How a small helical binder is tuned against a bacterial DUF1585 domain

A single phenylalanine sits near the middle of this site, on a target helix, with leucines on one side and positively charged residues close by. A binder has to cover that greasy ring and also satisfy the charges around it. The target is a DUF1585 domain-containing protein from Bacteria, and the binder is a 90-residue helical miniprotein. Nobody has measured binding here: the structures and the outcomes alike are computed by a structure prediction model.

Target sequence: MDDTELKGVEGLRDYLTQQRKDDFLRQFCKKLLGYALGREVQLSDKPLIDEMIQGLKENQYQVNDAIIRIVTSKQFRYIRGRDLIVQD
Starting binder: SDEELEEILEKLDEEELEALLELEKKLKDLDPEMQDMAKDYSKMFEKDLKKEGGDDPEALEDFQSDMENMIRNMLNSPVARVARRRRRRS

The phenylalanine is the target's Phe24. In the starting model, binder residues Met34, Met37 and Tyr41 from helix 2 and Met67, Met70, Ile71 and Met74 from helix 3 all press on it. Around it, binder acids pair with target bases: Asp48 with Arg20, Asp56 with Arg13, Glu33 with Lys31, and Asp66 with Lys21. Each candidate below is compared with the best design so far, the baseline.

Q: Binder Tyr41, on helix 2, touches the target's Arg20, Asp23 and Phe24, and Asp48 pairs with Arg20. What do Tyr41 to Phe and Asp48 to Glu do?

A: The candidate scores level with the baseline, which stays. Phe41 keeps Asp23 and Phe24 and trades Arg20 for Gln27, while Glu48 keeps its salt bridge. Probably the aromatic ring and the negative charge are what matter, and both survive.

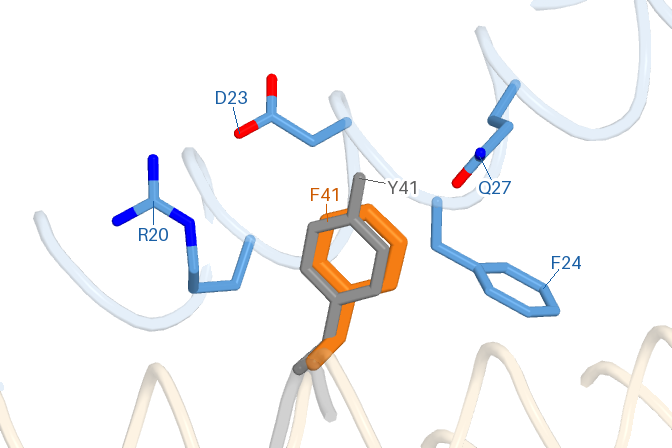
Close-up of Tyr41 to Phe, with the old side chain gray, the new one orange and target residues Arg20, Asp23, Phe24 and Gln27 blue. These views use one predicted model apiece and draw its polar contacts as dashes; a bond that most other predictions lack is treated as absent in the text.

Q: Binder Ile8, on helix 1, rests on the target's Ile68, and Glu52, at the far end of helix 2, lies against Leu12. How does the pair Ile8 to Leu and Glu52 to Ser fare?

A: No real difference appears in the score, so the baseline is unchanged. Leu8 holds Ile68 and also reaches Val71 and Thr72; Ser52 still meets Leu12. Swapping one greasy side chain for another of the same size plausibly changes little.

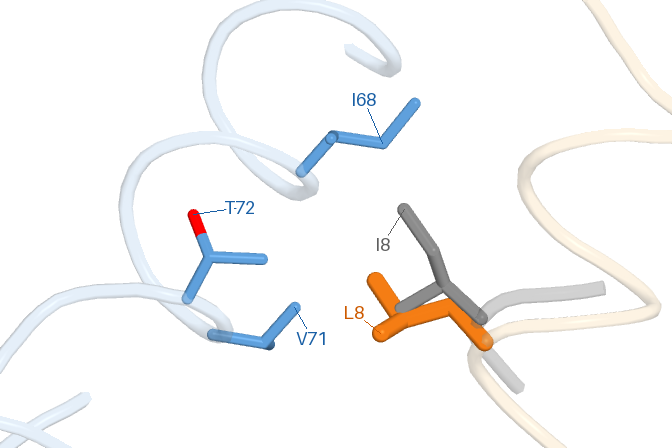
Close-up of Ile8 to Leu beside target residues Ile68, Val71 and Thr72.

Q: Binder Phe45 covers the target's Leu16, Thr17 and Arg20. Gly54, in the loop after helix 2, and Gln64, on helix 3, have no steady target contact. What follows from Phe45 to Leu, Gly54 to Ala and Gln64 to Arg?

A: This candidate scores above the baseline, and all three substitutions carry forward. Leu45 touches the same three residues, the backbone at Ala54 now hydrogen-bonds to Arg13, and Arg64 still touches nothing steadily. The firmer loop contact may help, but the three changes came together and none can be credited alone.

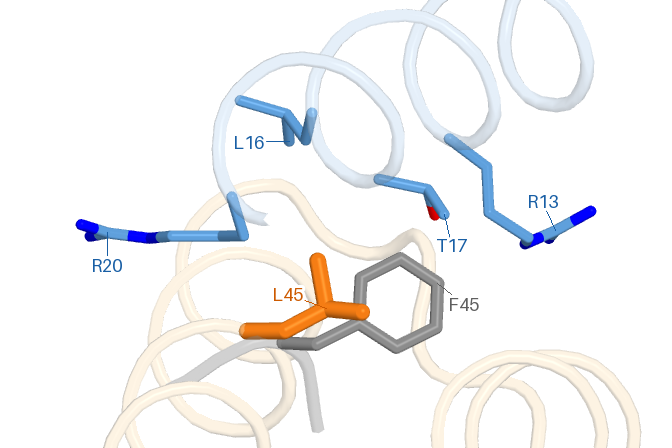
Close-up of Phe45 to Leu with target residues Arg13, Leu16, Thr17 and Arg20.

Q: Binder Leu5, on helix 1, only grazes the target's Asn64, Ile67 and Ile68, while Asp66, on helix 3, forms a salt bridge with Lys21. What happens with Leu5 to Asp and Asp66 to Met?

A: Superior by the score, the candidate becomes the baseline with both substitutions. Asp5 hydrogen-bonds to Asn64. Met66 gives up the salt bridge but lies against Lys21, Phe24 and Tyr61. A greasy side chain suits that aromatic pair, which may be part of the gain, though the whole pose also shifts and the two effects cannot be separated.

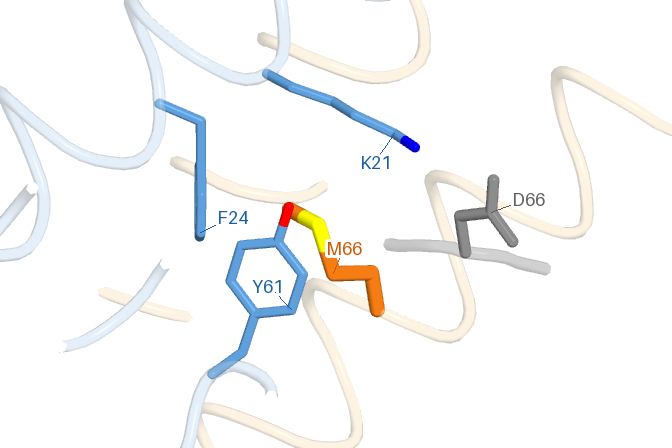
Close-up of Asp66 to Met with target residues Lys21, Phe24 and Tyr61.

Q: Binder Ala19, on helix 2, sits on the target's Phe76 and Arg80; Ile8 still rests on Ile68, and Leu60, on helix 3, has no steady contact. What do Ala19 to Gly, Ile8 to Leu and Leu60 to Val bring?

A: They bring no clear change in score, and the baseline holds. Gly19 makes only fleeting contact with Val71, Phe76 and Arg80, Leu8 keeps Ile68, and Val60 remains out of reach. Alanine's side chain is so small that losing it probably costs little here.

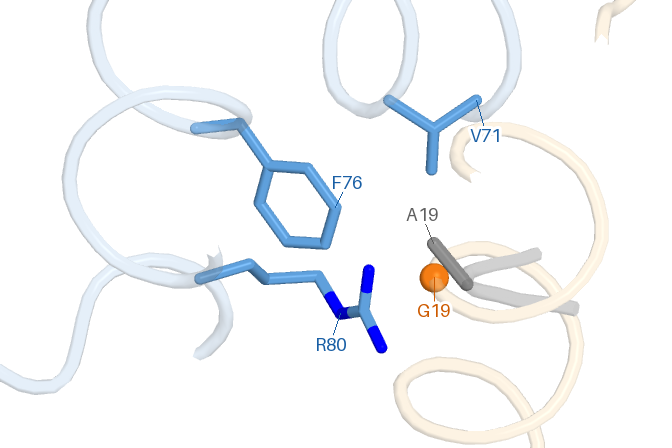
Close-up of Ala19 to Gly with target residues Val71, Phe76 and Arg80.

Q: On helix 2, binder Leu20 covers the target's Val71 and Glu22 pairs with Arg80. What is the effect of Leu20 to Met and Glu22 to Lys?

A: The score barely distinguishes this candidate from the baseline, which remains. Met20 keeps Val71, but Lys22, carrying the same charge as Arg80, has no steady contact. Hydrogen bonds from Asp5 to Asn64 and from Asp29 to Tyr35 vanish too. The contacts alone would suggest a loss, so they do not explain the tie.

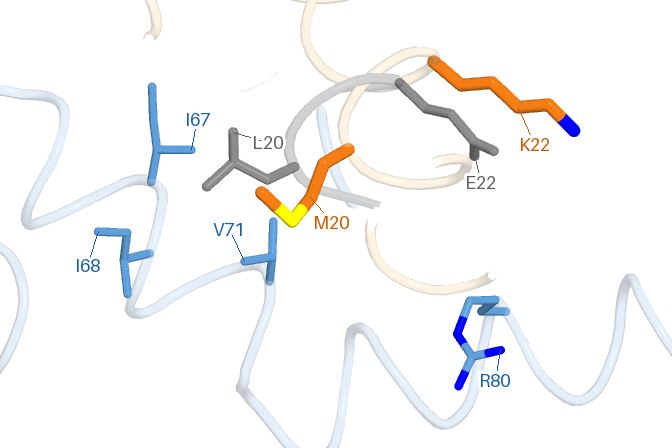
Close-up of Leu20 to Met and Glu22 to Lys with target residues Ile67, Ile68, Val71 and Arg80.

Q: Binder Glu16, at the start of helix 2, pairs with the target's Arg77, and Met44, further along, lies on Arg20. Lys11, on helix 1, is free of the target. What do Glu16 to Thr, Met44 to Leu and Lys11 to Ser do?

A: Again the score is about equal, and the baseline stays. Thr16 swaps the salt bridge for contact with Val71, Leu44 keeps Arg20, and Ser11 remains free. A charge pair at the edge of the site may be worth little more than a modest greasy contact.

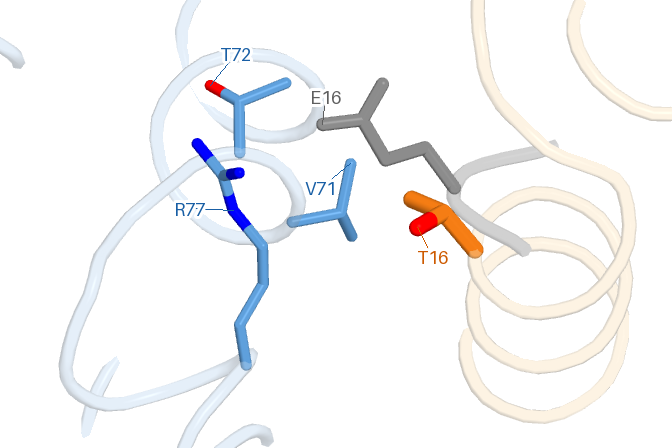
Close-up of Glu16 to Thr with target residues Val71, Thr72 and Arg77.

Q: Binder Met67, on helix 3, presses on the target's Phe24, and Ile8 on Ile68. What if Met67 becomes Ala and Ile8 becomes Leu?

A: The two designs score alike, so the baseline is kept. Ala67 still reaches Phe24, Leu8 still covers Ile68, and binder Asp62 gains a salt bridge with Lys21. With so many other residues around Phe24, a shorter side chain at 67 is perhaps easily tolerated.

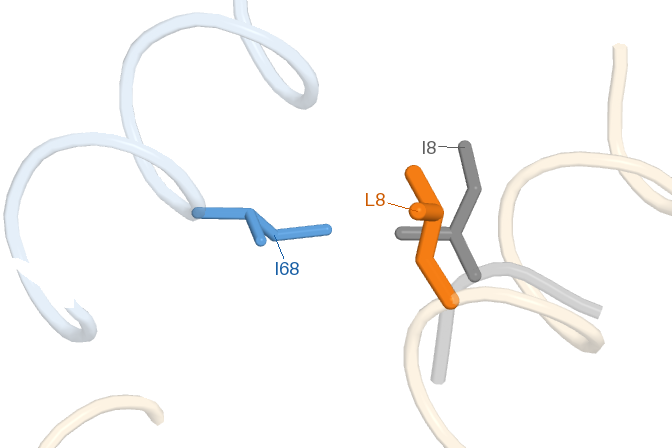
Close-up of Ile8 to Leu with target residue Ile68.

Q: Binder Met70, on helix 3, reaches the target's Phe24, Leu25, Phe28, Tyr61 and Val63, while Ala38, on helix 2, grazes Phe24. How do Met70 to Ile and Ala38 to Asp turn out?

A: Far below the baseline by score; neither is kept. Ile70 loses Leu25 and Val63, and Asp38 has no steady contact. An acid beside a greasy ring is a likely burden, as is the shorter reach at 70, but the pair does not show which weighs more.

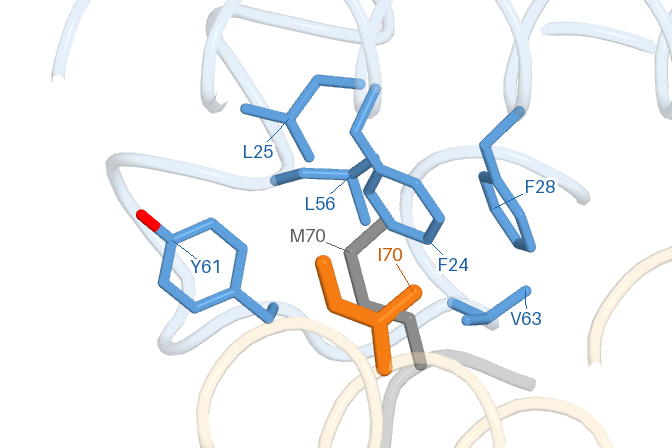
Close-up of Met70 to Ile with target residues Phe24, Leu25, Phe28, Leu56, Tyr61 and Val63.

Q: Binder Leu23, on helix 2, sits on the target's Ala36, and Met67 on Phe24. What do Leu23 to Met and Met67 to Leu give?

A: The candidate is inferior by the score, and the baseline stands. Yet Met23 touches more, adding Tyr35 and Ile67, and Leu67 keeps Phe24. Elsewhere, binder Asp29 loses Tyr35. The contacts at the two changed positions do not account for the drop.

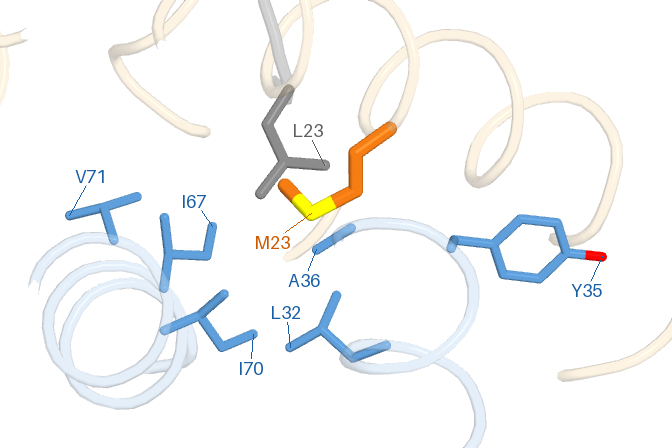
Close-up of Leu23 to Met with target residues Leu32, Tyr35, Ala36, Ile67, Ile70 and Val71.

Q: Binder Met37, mid-helix 2, covers the target's Phe24, Gln27, Phe28 and Lys31. Phe63, on helix 3, covers Arg20, Lys21 and Phe24, and loop residue Gly53 grazes Val9. What follows from Met37 to Tyr, Phe63 to Trp and Gly53 to Leu?

A: It scores far below the baseline, which is retained. The model does not settle on a complex it can trust, so the new contacts cannot be read. Three bulkier side chains may crowd the interface, but which one matters is unknown.

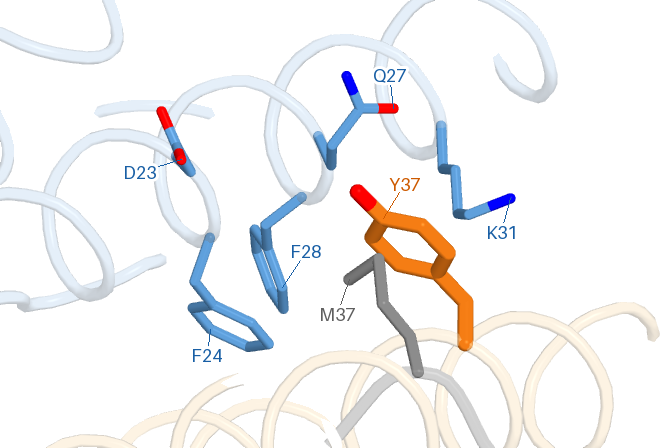
Close-up of Met37 to Tyr, laid onto the earlier design's pose, with target residues Asp23, Phe24, Gln27, Phe28 and Lys31.

Q: Binder Tyr41 now touches the target's Asp23 and Phe24, and Glu52 touches Leu12 and Leu16. What do Tyr41 to Trp and Glu52 to Asn change?

A: Nothing that the score clearly registers, so the baseline continues. Trp41 adds Arg20 and Gln27, and Asn52 keeps both leucines. As with phenylalanine earlier, position 41 seems content with an aromatic ring.

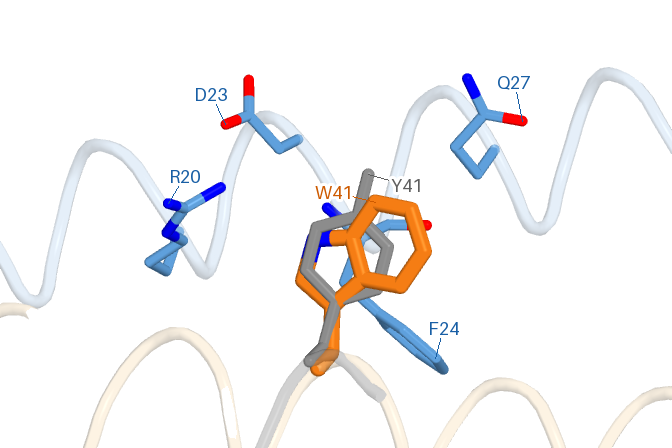
Close-up of Tyr41 to Trp with target residues Arg20, Asp23, Phe24 and Gln27.

Q: Suppose binder Met37 becomes Tyr, Tyr41 becomes Asp, and loop residue Asp56, paired with the target's Arg13, becomes Glu. What is the result?

A: The result is far inferior by the score, and the baseline remains. Tyr37 keeps Phe24 and Gln27 but loses Phe28 and Lys31. Asp41 gains a salt bridge with Arg20 but leaves Phe24 and Asp23, while Glu56 keeps its own. One new charge pair probably does not repay the lost greasy contact.

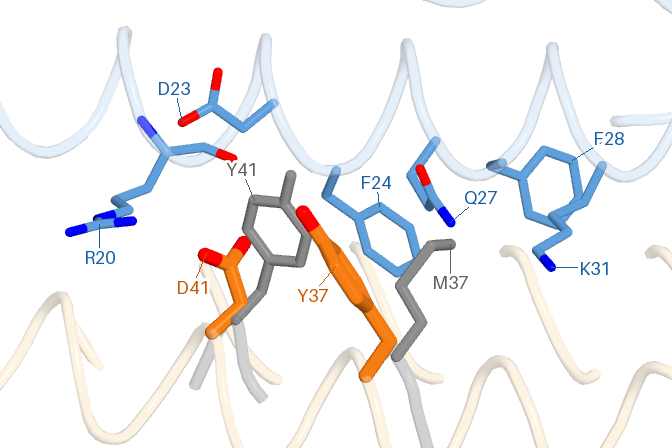
Close-up of Met37 to Tyr and Tyr41 to Asp with target residues Arg20, Asp23, Phe24, Gln27, Phe28 and Lys31.

Q: The target's Lys31 lies near binder position 37, so an acid there could pair with it. How do Met37 to Asp and Asp56 to Glu score?

A: Below the baseline, which is unchanged. Asp37 does pair with Lys31 and still touches Phe24, but it loses Gln27 and Phe28; Glu56 touches Arg13 without the salt bridge. The shorter, charged side chain likely covers the greasy surface less well, though the change at 56 may contribute.

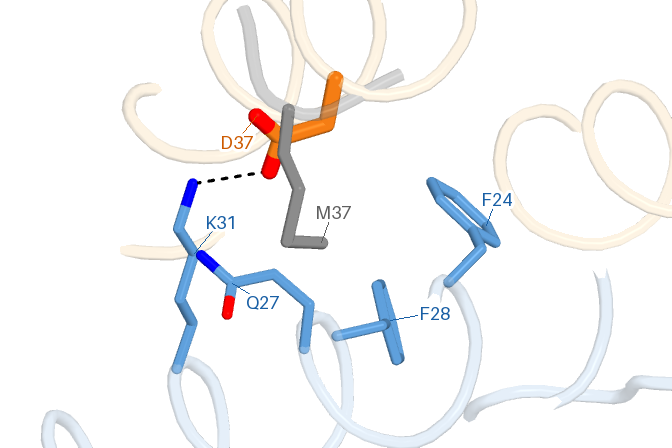
Close-up of Met37 to Asp with target residues Phe24, Gln27, Phe28 and Lys31.

Q: Binder Leu30, on helix 2, covers the target's Leu32 and Tyr35, while Ala38 grazes Phe24. What happens with Leu30 to Ala and Ala38 to Leu?

A: The baseline wins by the score and stays. Ala30 loses Leu32, while Leu38 gains Phe28. Smaller bulk at 30 may leave greasy surface uncovered, but the two substitutions are not separated.

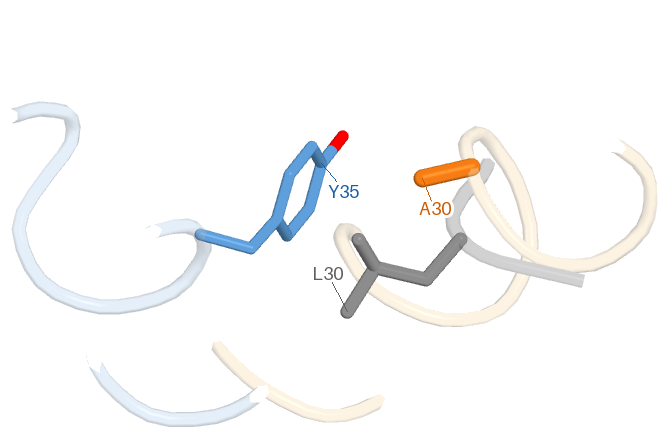
Close-up of Leu30 to Ala, with the old binder laid onto the new pose and target residue Tyr35 shown.

Q: Binder Ala54, in the loop, touches the target's Arg13; Ala59, on helix 3, grazes Arg13 and Thr17; Met67 presses on Phe24. What do Ala54 to Leu, Ala59 to Glu and Met67 to Ala yield?

A: They yield a score close to the baseline's, and the baseline is kept. Leu54 adds Val9 and Leu12, and Ala67 keeps Phe24. Glu59 touches Arg13 but sits near Asp14, a like charge, which may offset some of the benefit.

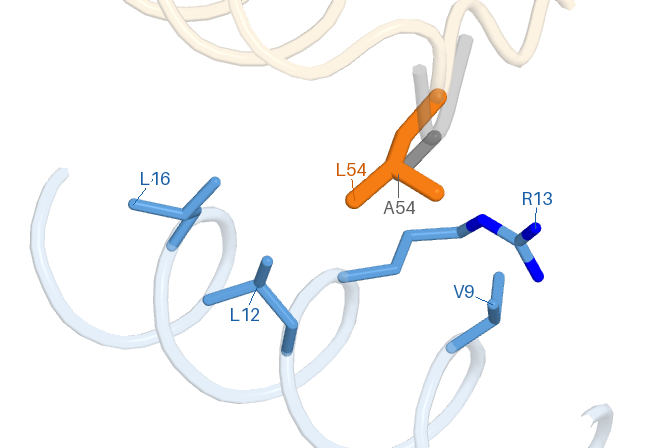
Close-up of Ala54 to Leu with target residues Val9, Leu12, Arg13 and Leu16.

Q: Binder Glu16 pairs with the target's Arg77, and Met67 covers Phe24. What do Glu16 to Tyr and Met67 to Phe do?

A: They score below the baseline, so neither is adopted. Tyr16 trades the salt bridge for Val71, and Phe67 keeps Phe24. Thr16 made the same trade without a penalty, so the lost charge pair alone is a poor explanation; added bulk at either position is a possible one.

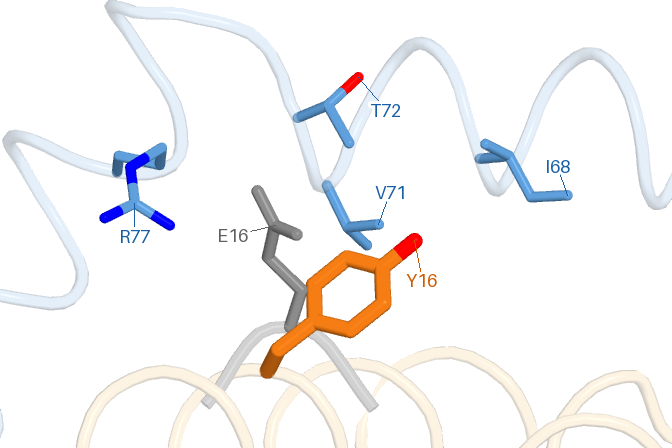
Close-up of Glu16 to Tyr with target residues Ile68, Val71, Thr72 and Arg77.

The best design is therefore the baseline set by Leu5 to Asp and Asp66 to Met, which also carries Phe45 to Leu, Gly54 to Ala and Gln64 to Arg. It scores far above the starting binder, and its interface is predicted with confidence.

Final binder: SDEEDEEILEKLDEEELEALLELEKKLKDLDPEMQDMAKDYSKMLEKDLKKEGADDPEALEDFRSMMENMIRNMLNSPVARVARRRRRRS

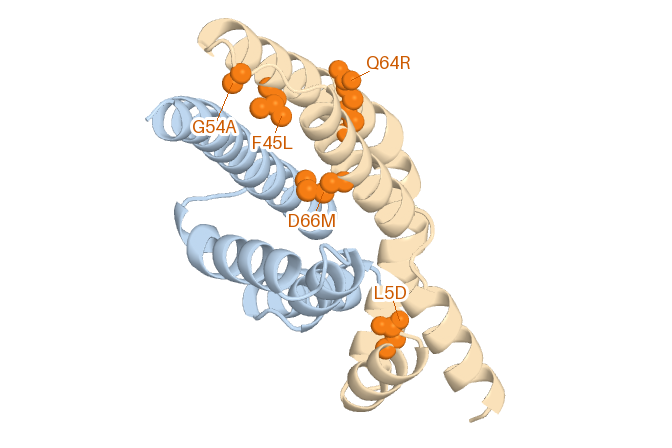
The whole final complex, with the target pale blue, the binder pale orange and the side chains that differ from the start shown as orange spheres.

What does this target want from a binder? The predictions favor a greasy, well-filled patch around the target's Phe24 and Phe28. Methionine at binder position 37 looks hard to replace: tyrosine and aspartate there appear only in candidates that score lower, though always with other changes. Position 41 accepts any of the three aromatic rings, while aspartate arrives in a far weaker candidate. Keeping methionine at 66 and 70 and leucine at 30 is the safer choice. Position 67 tolerates alanine, while leucine and phenylalanine come only with lower scores, and position 8 takes isoleucine or leucine equally.

Around that patch, acids suit the target's bases: 48 facing Arg20, 56 facing Arg13 and 33 facing Lys31. At 48, glutamate serves as well as aspartate. The outer acids at 16 and 22 look less essential, since threonine and lysine there leave the score about level. What to avoid, as far as these paired changes can show, is trading greasy cover near Phe24 for charge, or altering the small alanine at 38, where both aspartate and leucine accompany a lower score.